Scientist: The target is a bacterial PTS EIIA type-2 domain-containing protein.

Target sequence: MRLEEILAVDAIEVNIGVKDKSELLARMVELAAKSGRVNNREEVLKDIIERERLMSTGIGKGIALPHAKTNGVDDTVGSFVILRDVLDFESLDGEPVKLAFMLLGREANVGLHLRILSKISRILNDDEYKERILSMGSGMELIDFFKNLEEEE

Starting minibinder: SAVERLKRNVRRYLRKLRRLKRRAEREPGEGSDDYLEALFMLVVNLKNGADIYLEKAKETDDEDDAEYYRELYEETMEKYEEAKEEYDSF

Here is the predicted structure of the unmutated complex.
């Protein structure tokens, strides 16, 4: 599945200002909802908070992949943010987060979820790609970047 | 230190992962999916942690520190290999 199919331009916010982890998760659910695939924001937020509470979804190096299985979406959907100010996310390496990709999907799609998480984690862990992403000024630039990268694969 | 935080956090994560594994054994299906997802996250975090240790070993001019970081790298890579082998078996 291509990232542009699950990540709408309107679900991307560069330079987002949030005060804490709870606000970030809520804002990313609101962003994901702009795709029209979120049928119950309260349920989605409850499920993402419960998943995050079990174990942090930070993967280190300033990156978080908040994700949950939830019946509050009709299909797989994501959101992406570049934070204005880094945020403590309780990542295993202790580094504050600068980038986050949220992934939401239904229970029956676990294999798809892991493939998407694996793809995005590989992209964001590439220091050259991460540096380029951090310099972007719009959601359209980010979408174009993902399209070009996926066409080369 | 950042190194000690990483070590402590990994130990904490492994304890939670063992609890999820026991739940997966009781509740095949949903429990197994939750365990596999958590194992994936551990695999990614261990590789990134190992990369940090390797970079620190290259950056220092102190050979005792460099050897210390290389030992941490090896230890972390061993944990990574074990986690990845299990993940790949699903």
């Amino acid at each position: 599945m291509r990232l542009e199919e699950i990540l709408a331009v309107d679900a991307i916010e560069v330079n987002i200002g949030v005060k804490d982890k709870s606000e970030l998760l809520a804002r990313m659910v609101e962003l994901a909802a702009k795709s029209g695939r979120v049928n119950n924001r309260e349920e989605v937020l409850k499920d993402i908070i419960e998943r995050e509470r079990l174990m942090s979804t930070g993967i280190g190096k300033g990156i978080a992949l908040p994700h949950a299985k939830t019946n509050g979406v009709d299909d797989t959907v994501g959101s992406f943010v570049i934070l204005r100010d880094v945020l403590d996310f309780e990542s295993l390496d202790g580094e504050p987060v600068k980038l986050a990709f949220m992934l939401l999907g239904r229970e029956a799609n676990v294999g798809l979820h892991l493939r998407i998480l694996s793809k995005i984690s590989r992209i964001l862990n590439d220091d050259e790609y991460k540096e380029r992403i951090l310099s972007m000024g719009s959601g359209m630039e980010l979408i174009d970047f993902f399209k070009n990268l996926e066409e080369e694969e | 230190s950042a190194v000690e935080r990483l070590k402590r956090n990994v130990r904490r994560y492994l304890r939670k992962l063992r609890r999820l594994k026991r739940r997966a054994e009781r509740e095949p299906g949903e429990g197994s999916d939750d365990y596999l997802e958590a194992l994936f996250m551990l695999v990614v975090n261990l590789k990134n942690g190992a990369d940090i240790y390797l970079e620190k070993a290259k950056e220092t001019d102190d050979e005792d520190d460099a050897e210390y970081y290389r030992e941490l790298y090896e230890e972390t890579m061993e944990k990574y290999e074990e986690a990845k082998e299990e993940y790949d078996s699903f």

Colleague: All the structures and binding effects we discuss are computed, not measured.

Scientist: The first round makes E37Y and N45S in the binder's second helix. What happens?

Colleague: Predicted affinity increases, and this becomes the template, the design that later mutations build on. Glu37 has a salt bridge to target Arg51; Tyr37 trades it for a hydrogen bond to His113 and broader packing that takes in Lys69, Val110 and Leu117. Ser45 keeps target Leu92 but loses the hydrogen bond to Gly58. A ring plausibly suits that partly hydrophobic patch, though neither mutation is tested alone.

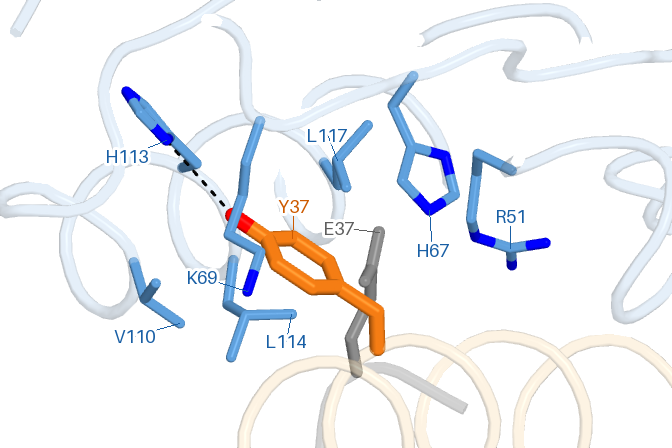
E37Y, with the old side chain gray and the new one orange, among target residues in blue, including Arg51, His67 and His113. Only one of the repeated predictions is pictured each time, with dashes for its possible hydrogen bonds; the text follows the consensus of the predictions, so the two can differ.

Scientist: What about D34N, L36F, M41L and N48F, along the same helix?

Colleague: They are predicted to impair binding. Asn34 loses the salt bridge to target Lys69, Leu41 loses target Ile59, and Phe48 cannot make asparagine's hydrogen bonds to target Ile59 and Asn125. Both phenylalanines add packing, apparently too little to compensate.

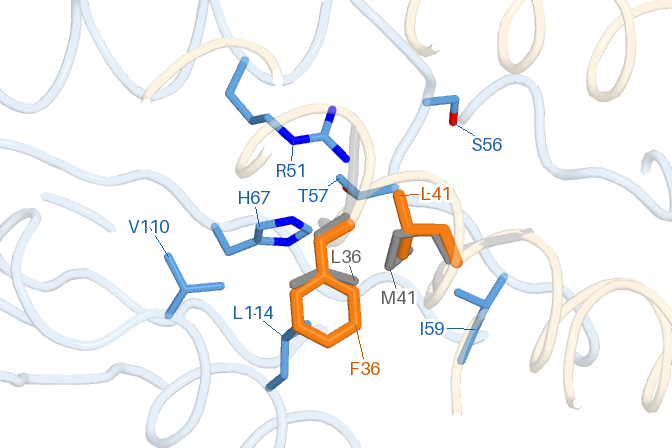
M41L and L36F near target Thr57, Ile59, His67, Val110 and Leu114.

Scientist: And K16I in the first helix, with D34L, S45K and Y53F in the second?

Colleague: Predicted affinity falls. Lys45 reaches the target backbone at Ser56 and Gly58, Phe53 meets target Asp93, and Ile16 swaps target Met55 for Leu54. However, Leu34 forfeits the salt bridge, and binder Asn9 and Val10 leave target Leu92, which may outweigh those gains.

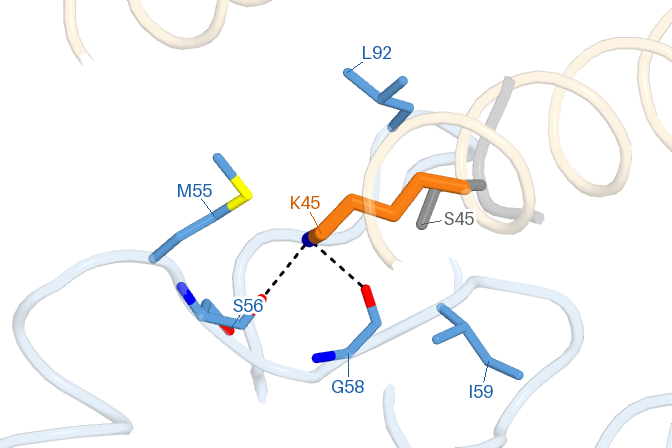
S45K beside target Met55, Ser56 and Gly58.

Scientist: What does D51E do alone, in the second helix?

Colleague: Predicted affinity is essentially unchanged, so the template stays. Asp51 has no lasting contact, and the longer glutamate only grazes target Lys61.

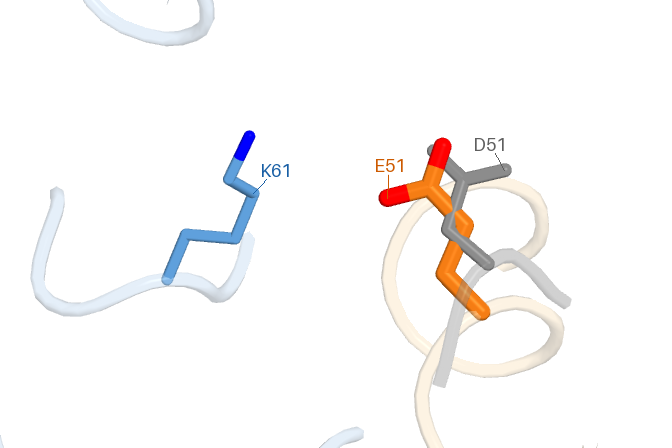
D51E beside target Lys61.

Scientist: Next come R23K in the first helix, E30D in the loop, and V44L and G49L in the second helix.

Colleague: Predicted affinity decreases sharply. The binder shifts, and its Tyr13 loses hydrogen bonds to the target backbone at Glu90 and Leu92. Leu44 still meets target Ile59, while the other mutated positions lose faint contacts. Leucine may be too bulky to replace Gly49, but that mutation isn't isolated.

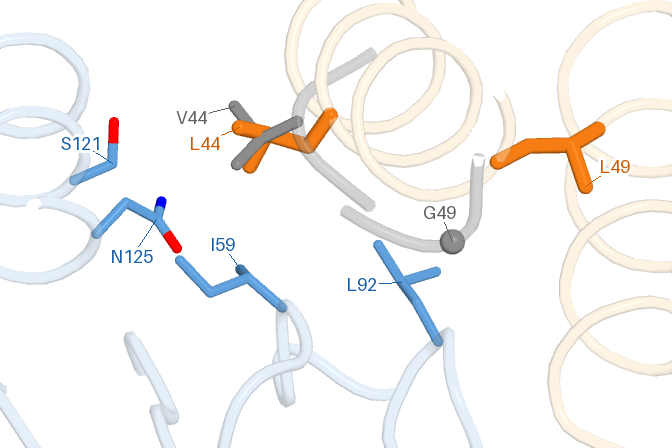
V44L and G49L with target Ile59, Leu92, Ser121 and Asn125.

Scientist: How does N9D fare by itself, in the first helix?

Colleague: It is predicted to impair binding. Asn9 hydrogen-bonds to the target backbone at Ser91 and Leu92, whereas Asp9 only brushes Leu92, and binder Tyr13 loses its hydrogen bonds too. Aspartate lacks the amide's hydrogen-bond donor, and its charge probably sits poorly beside a target loop carrying Glu90 and Asp93.

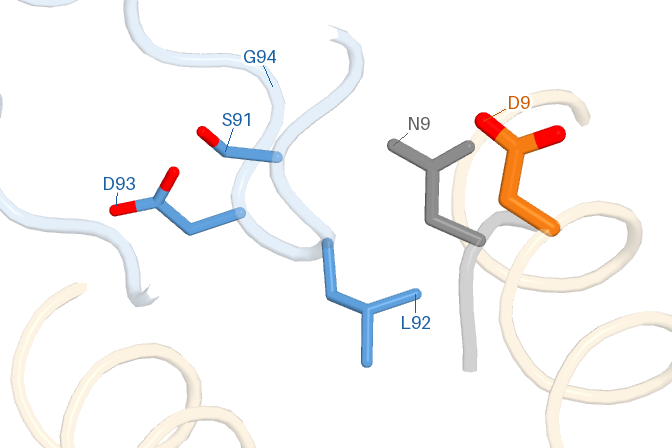
N9D beside target Ser91, Leu92, Asp93 and Gly94.

Scientist: Suppose N9D comes with Y13F, Y37E and V44L, spanning both helices?

Colleague: Predicted affinity decreases. Glu37 recovers the salt bridge to target Arg51 but gives up the ring's broad packing. Phe13 keeps only target Met55, and Leu44 adds target Ser121. Asp9 again has little contact and could explain the decline alone.

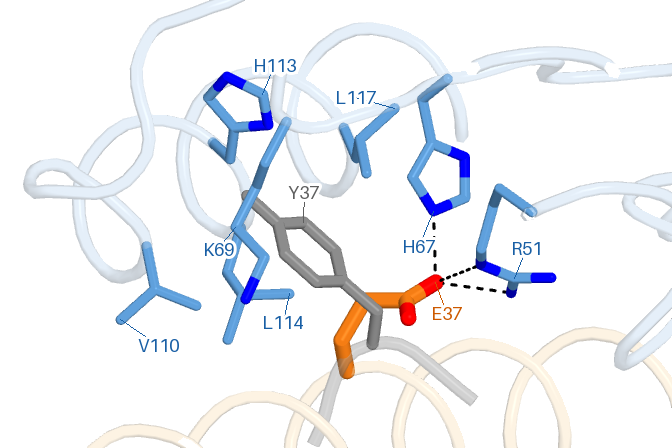
Y37E among target Arg51, His67, His113 and Leu114.

Scientist: What about Y13E, Y37D and S45K, plus S32A in the loop?

Colleague: Predicted affinity holds about level, and the template is kept. Glu13 retains only packing against target Leu92, and position 32 stays off the interface. Asp37 bonds to target Arg51 and His67, and Lys45 to the backbone of target Ser56. Those polar contacts may offset the lost aromatic packing.

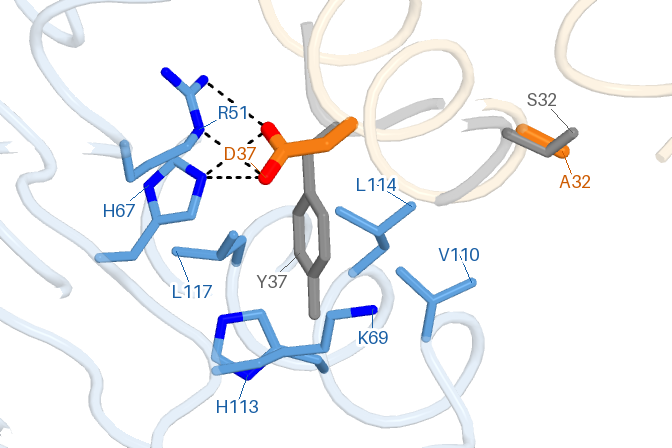
Y37D and S32A, with target residues including Arg51, His67 and Lys69.

Scientist: And K16W and R23F in the first helix, with Y37N and S45F in the second?

Colleague: This set is predicted to impair binding. Trp16 adds target Leu54, but neither phenylalanine finds a new partner. Asn37 reaches only target His67 and Leu114, and binder Leu6 and Val10 lose target Leu92. Having neither a ring nor a salt bridge at position 37 may contribute.

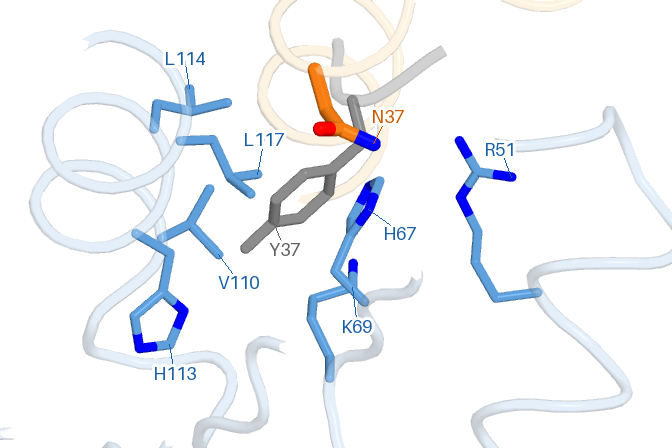
Y37N near target His67, His113 and Leu114.

Scientist: The next round combines N9D and Y13F with S45V and I52S in the second helix.

Colleague: Predicted affinity falls steeply. Val45 gains target Met55 and Ile59, and Ser52 hydrogen-bonds to target Asp93. Yet binder Asp9, Val10 and Phe13 all lose target Leu92, suggesting that the first helix's hold on that loop matters more.

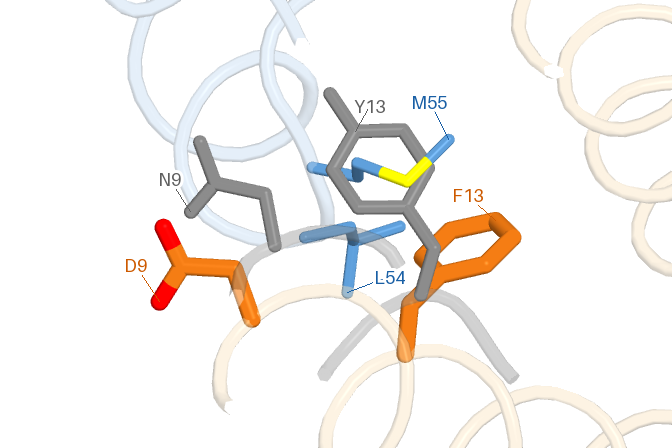
Y13F and N9D with target Leu54 and Met55, the old binder laid onto the new pose.

Scientist: What does R23N do, late in the first helix?

Colleague: There is no appreciable change in predicted affinity, and it isn't carried forward. Arg23 only skims target Leu54, so little is lost when asparagine doesn't reach it.

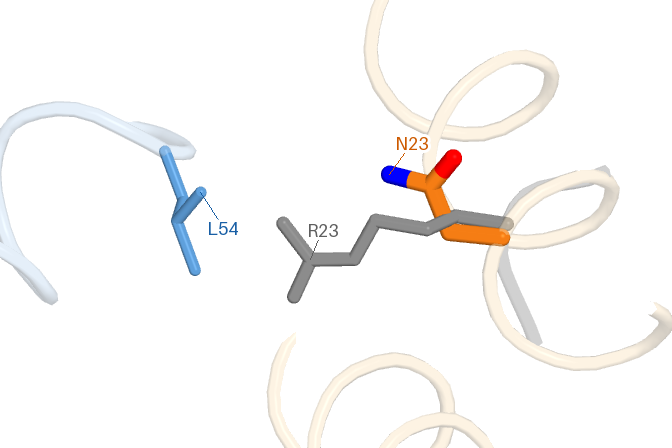
R23N near target Leu54.

Scientist: What about N9D with F40H, L46F and N48I in the second helix?

Colleague: Predicted affinity decreases greatly. The binder cannot be placed reliably, so there are no new contacts to interpret. In the template, Phe40 rests against target Leu114, Leu117 and Ser118, and Asn48 makes hydrogen bonds that an isoleucine side chain cannot.

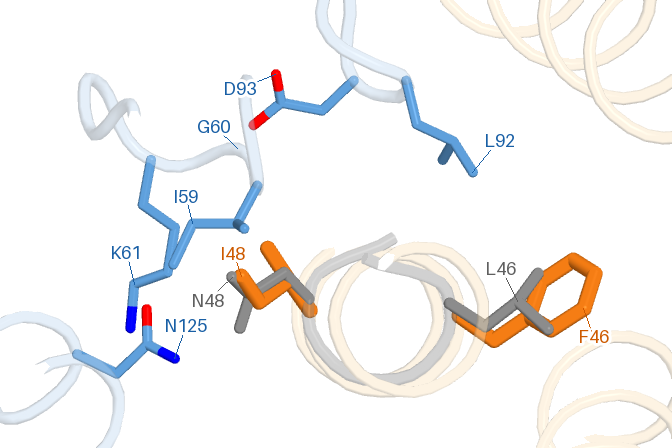
N48I and L46F, laid onto the earlier design's pose, near target Ile59, Lys61, Leu92 and Asn125.

Scientist: And just N9D and F40H?

Colleague: The pair is predicted to impair binding severely, more than N9D alone, which implicates F40H. Asp9 loses its hydrogen bonds as before, while His40 touches the same target residues as Phe40. Presumably the smaller, more polar ring is a poorer match for the leucines there.

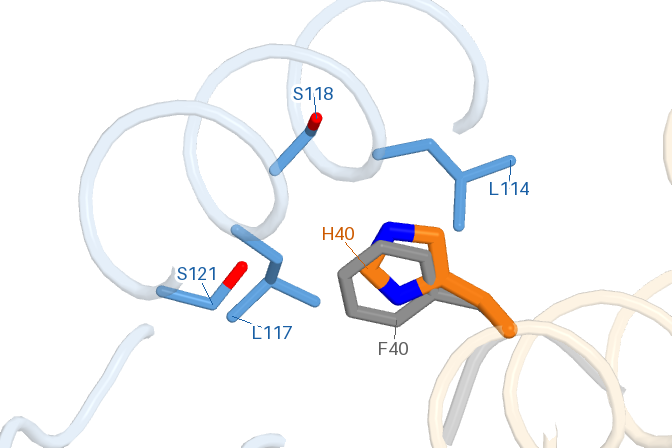
F40H against target Leu114, Leu117 and Ser118.

Scientist: How about S45A alone?

Colleague: Predicted affinity stays about the same, and the template keeps serine. Ala45 retains target Leu92 and adds Ile59, so the hydroxyl seems dispensable.

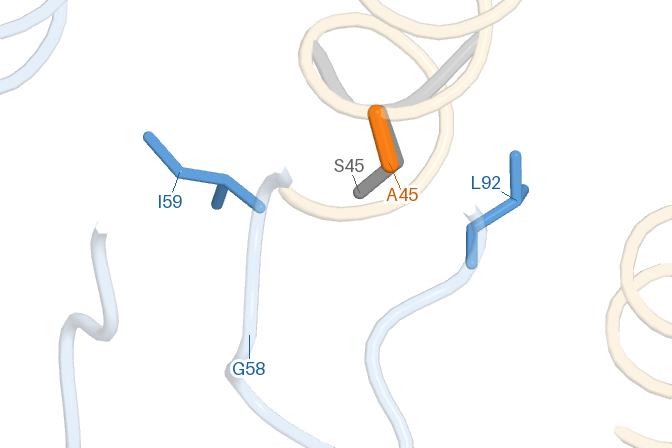
S45A near target Gly58, Ile59 and Leu92.

Scientist: And Y13F alone?

Colleague: Predicted affinity rises, making this the template. Phe13 loses tyrosine's hydrogen bonds but still lies against target Met55, Ser91 and Leu92, and binder Leu17 now meets Met55 too. Packing appears to matter more than the hydroxyl. The earlier rounds with Y13F also carried N9D, which may have helped mask its benefit.

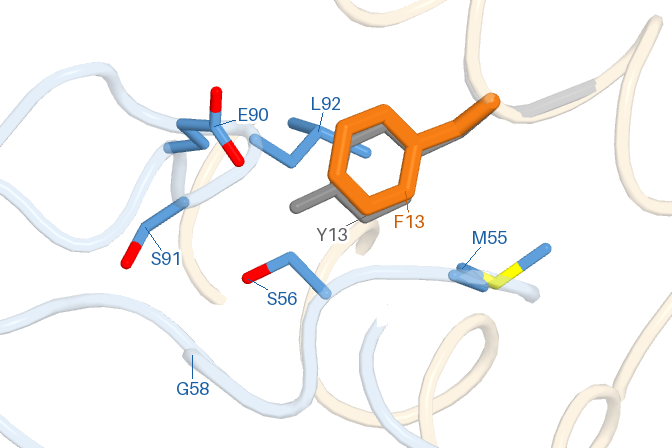
Y13F among target Met55, Glu90, Ser91 and Leu92.

Scientist: What happens with P28E at the end of the first helix, and L46N, D51E and K58E in the second?

Colleague: They are predicted to improve binding, and all are kept. Glu51 now forms a salt bridge with target Lys61, Asn46 leaves target Leu92, and positions 28 and 58 remain out of contact. Binder Val10 gains a backbone hydrogen bond to Leu92 and binder Leu14 packs against it, while Leu6 and Asn9 release it. D51E was neutral alone on the previous template, so no single mutation earns the credit.

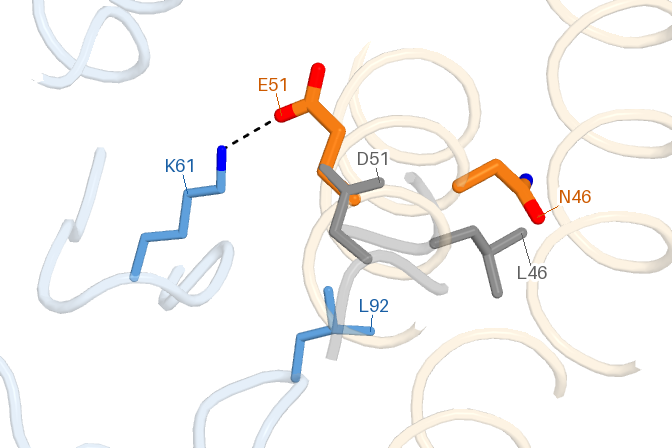
L46N and D51E with target Lys61 and Leu92.

Scientist: Which design is best overall?

Colleague: That one, with predicted affinity far above the start. It carries Y13F, P28E, E37Y, N45S, L46N, D51E and K58E.

Final sequence: SAVERLKRNVRRFLRKLRRLKRRAEREEGEGSDDYLYALFMLVVSNKNGAEIYLEKAEETDDEDDAEYYRELYEETMEKYEEAKEEYDSF

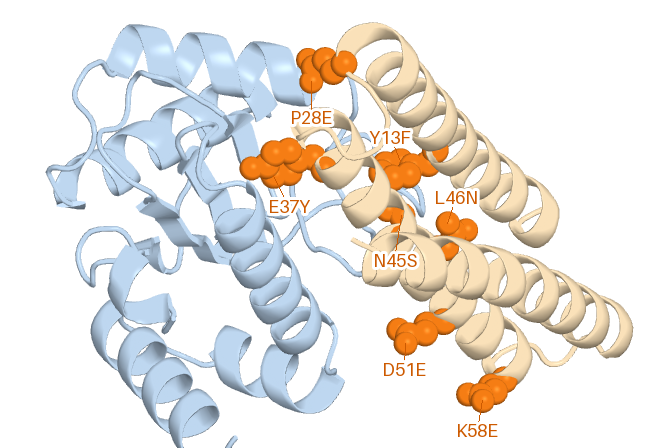
The final complex, with the target pale blue, the binder pale orange and the mutated side chains as orange spheres.

Scientist: So what does this target want from a binder?

Colleague: The predictions favor aromatic packing with polar contacts around it. Binder Tyr37 and Phe40 cover the target helix around Leu114 and Leu117, although Asp37 is tolerated in one combination. Binder Phe13 and its hydrophobic neighbors hold target Met55 and Leu92, while binder Met41 and Val44 cover target Ile59. A small serine or alanine serves at position 45. The favored polar pairs are binder Asp34 with target Lys69, Asn48 with target Ile59 and Asn125, and possibly Glu51 with target Lys61.

The clearest things to avoid are aspartate at binder position 9, beside the acidic target loop, and histidine in place of Phe40. Adding bulk at Gly49 and replacing Asp34 or Asn48 also look unfavorable, though that evidence comes only from combined mutations.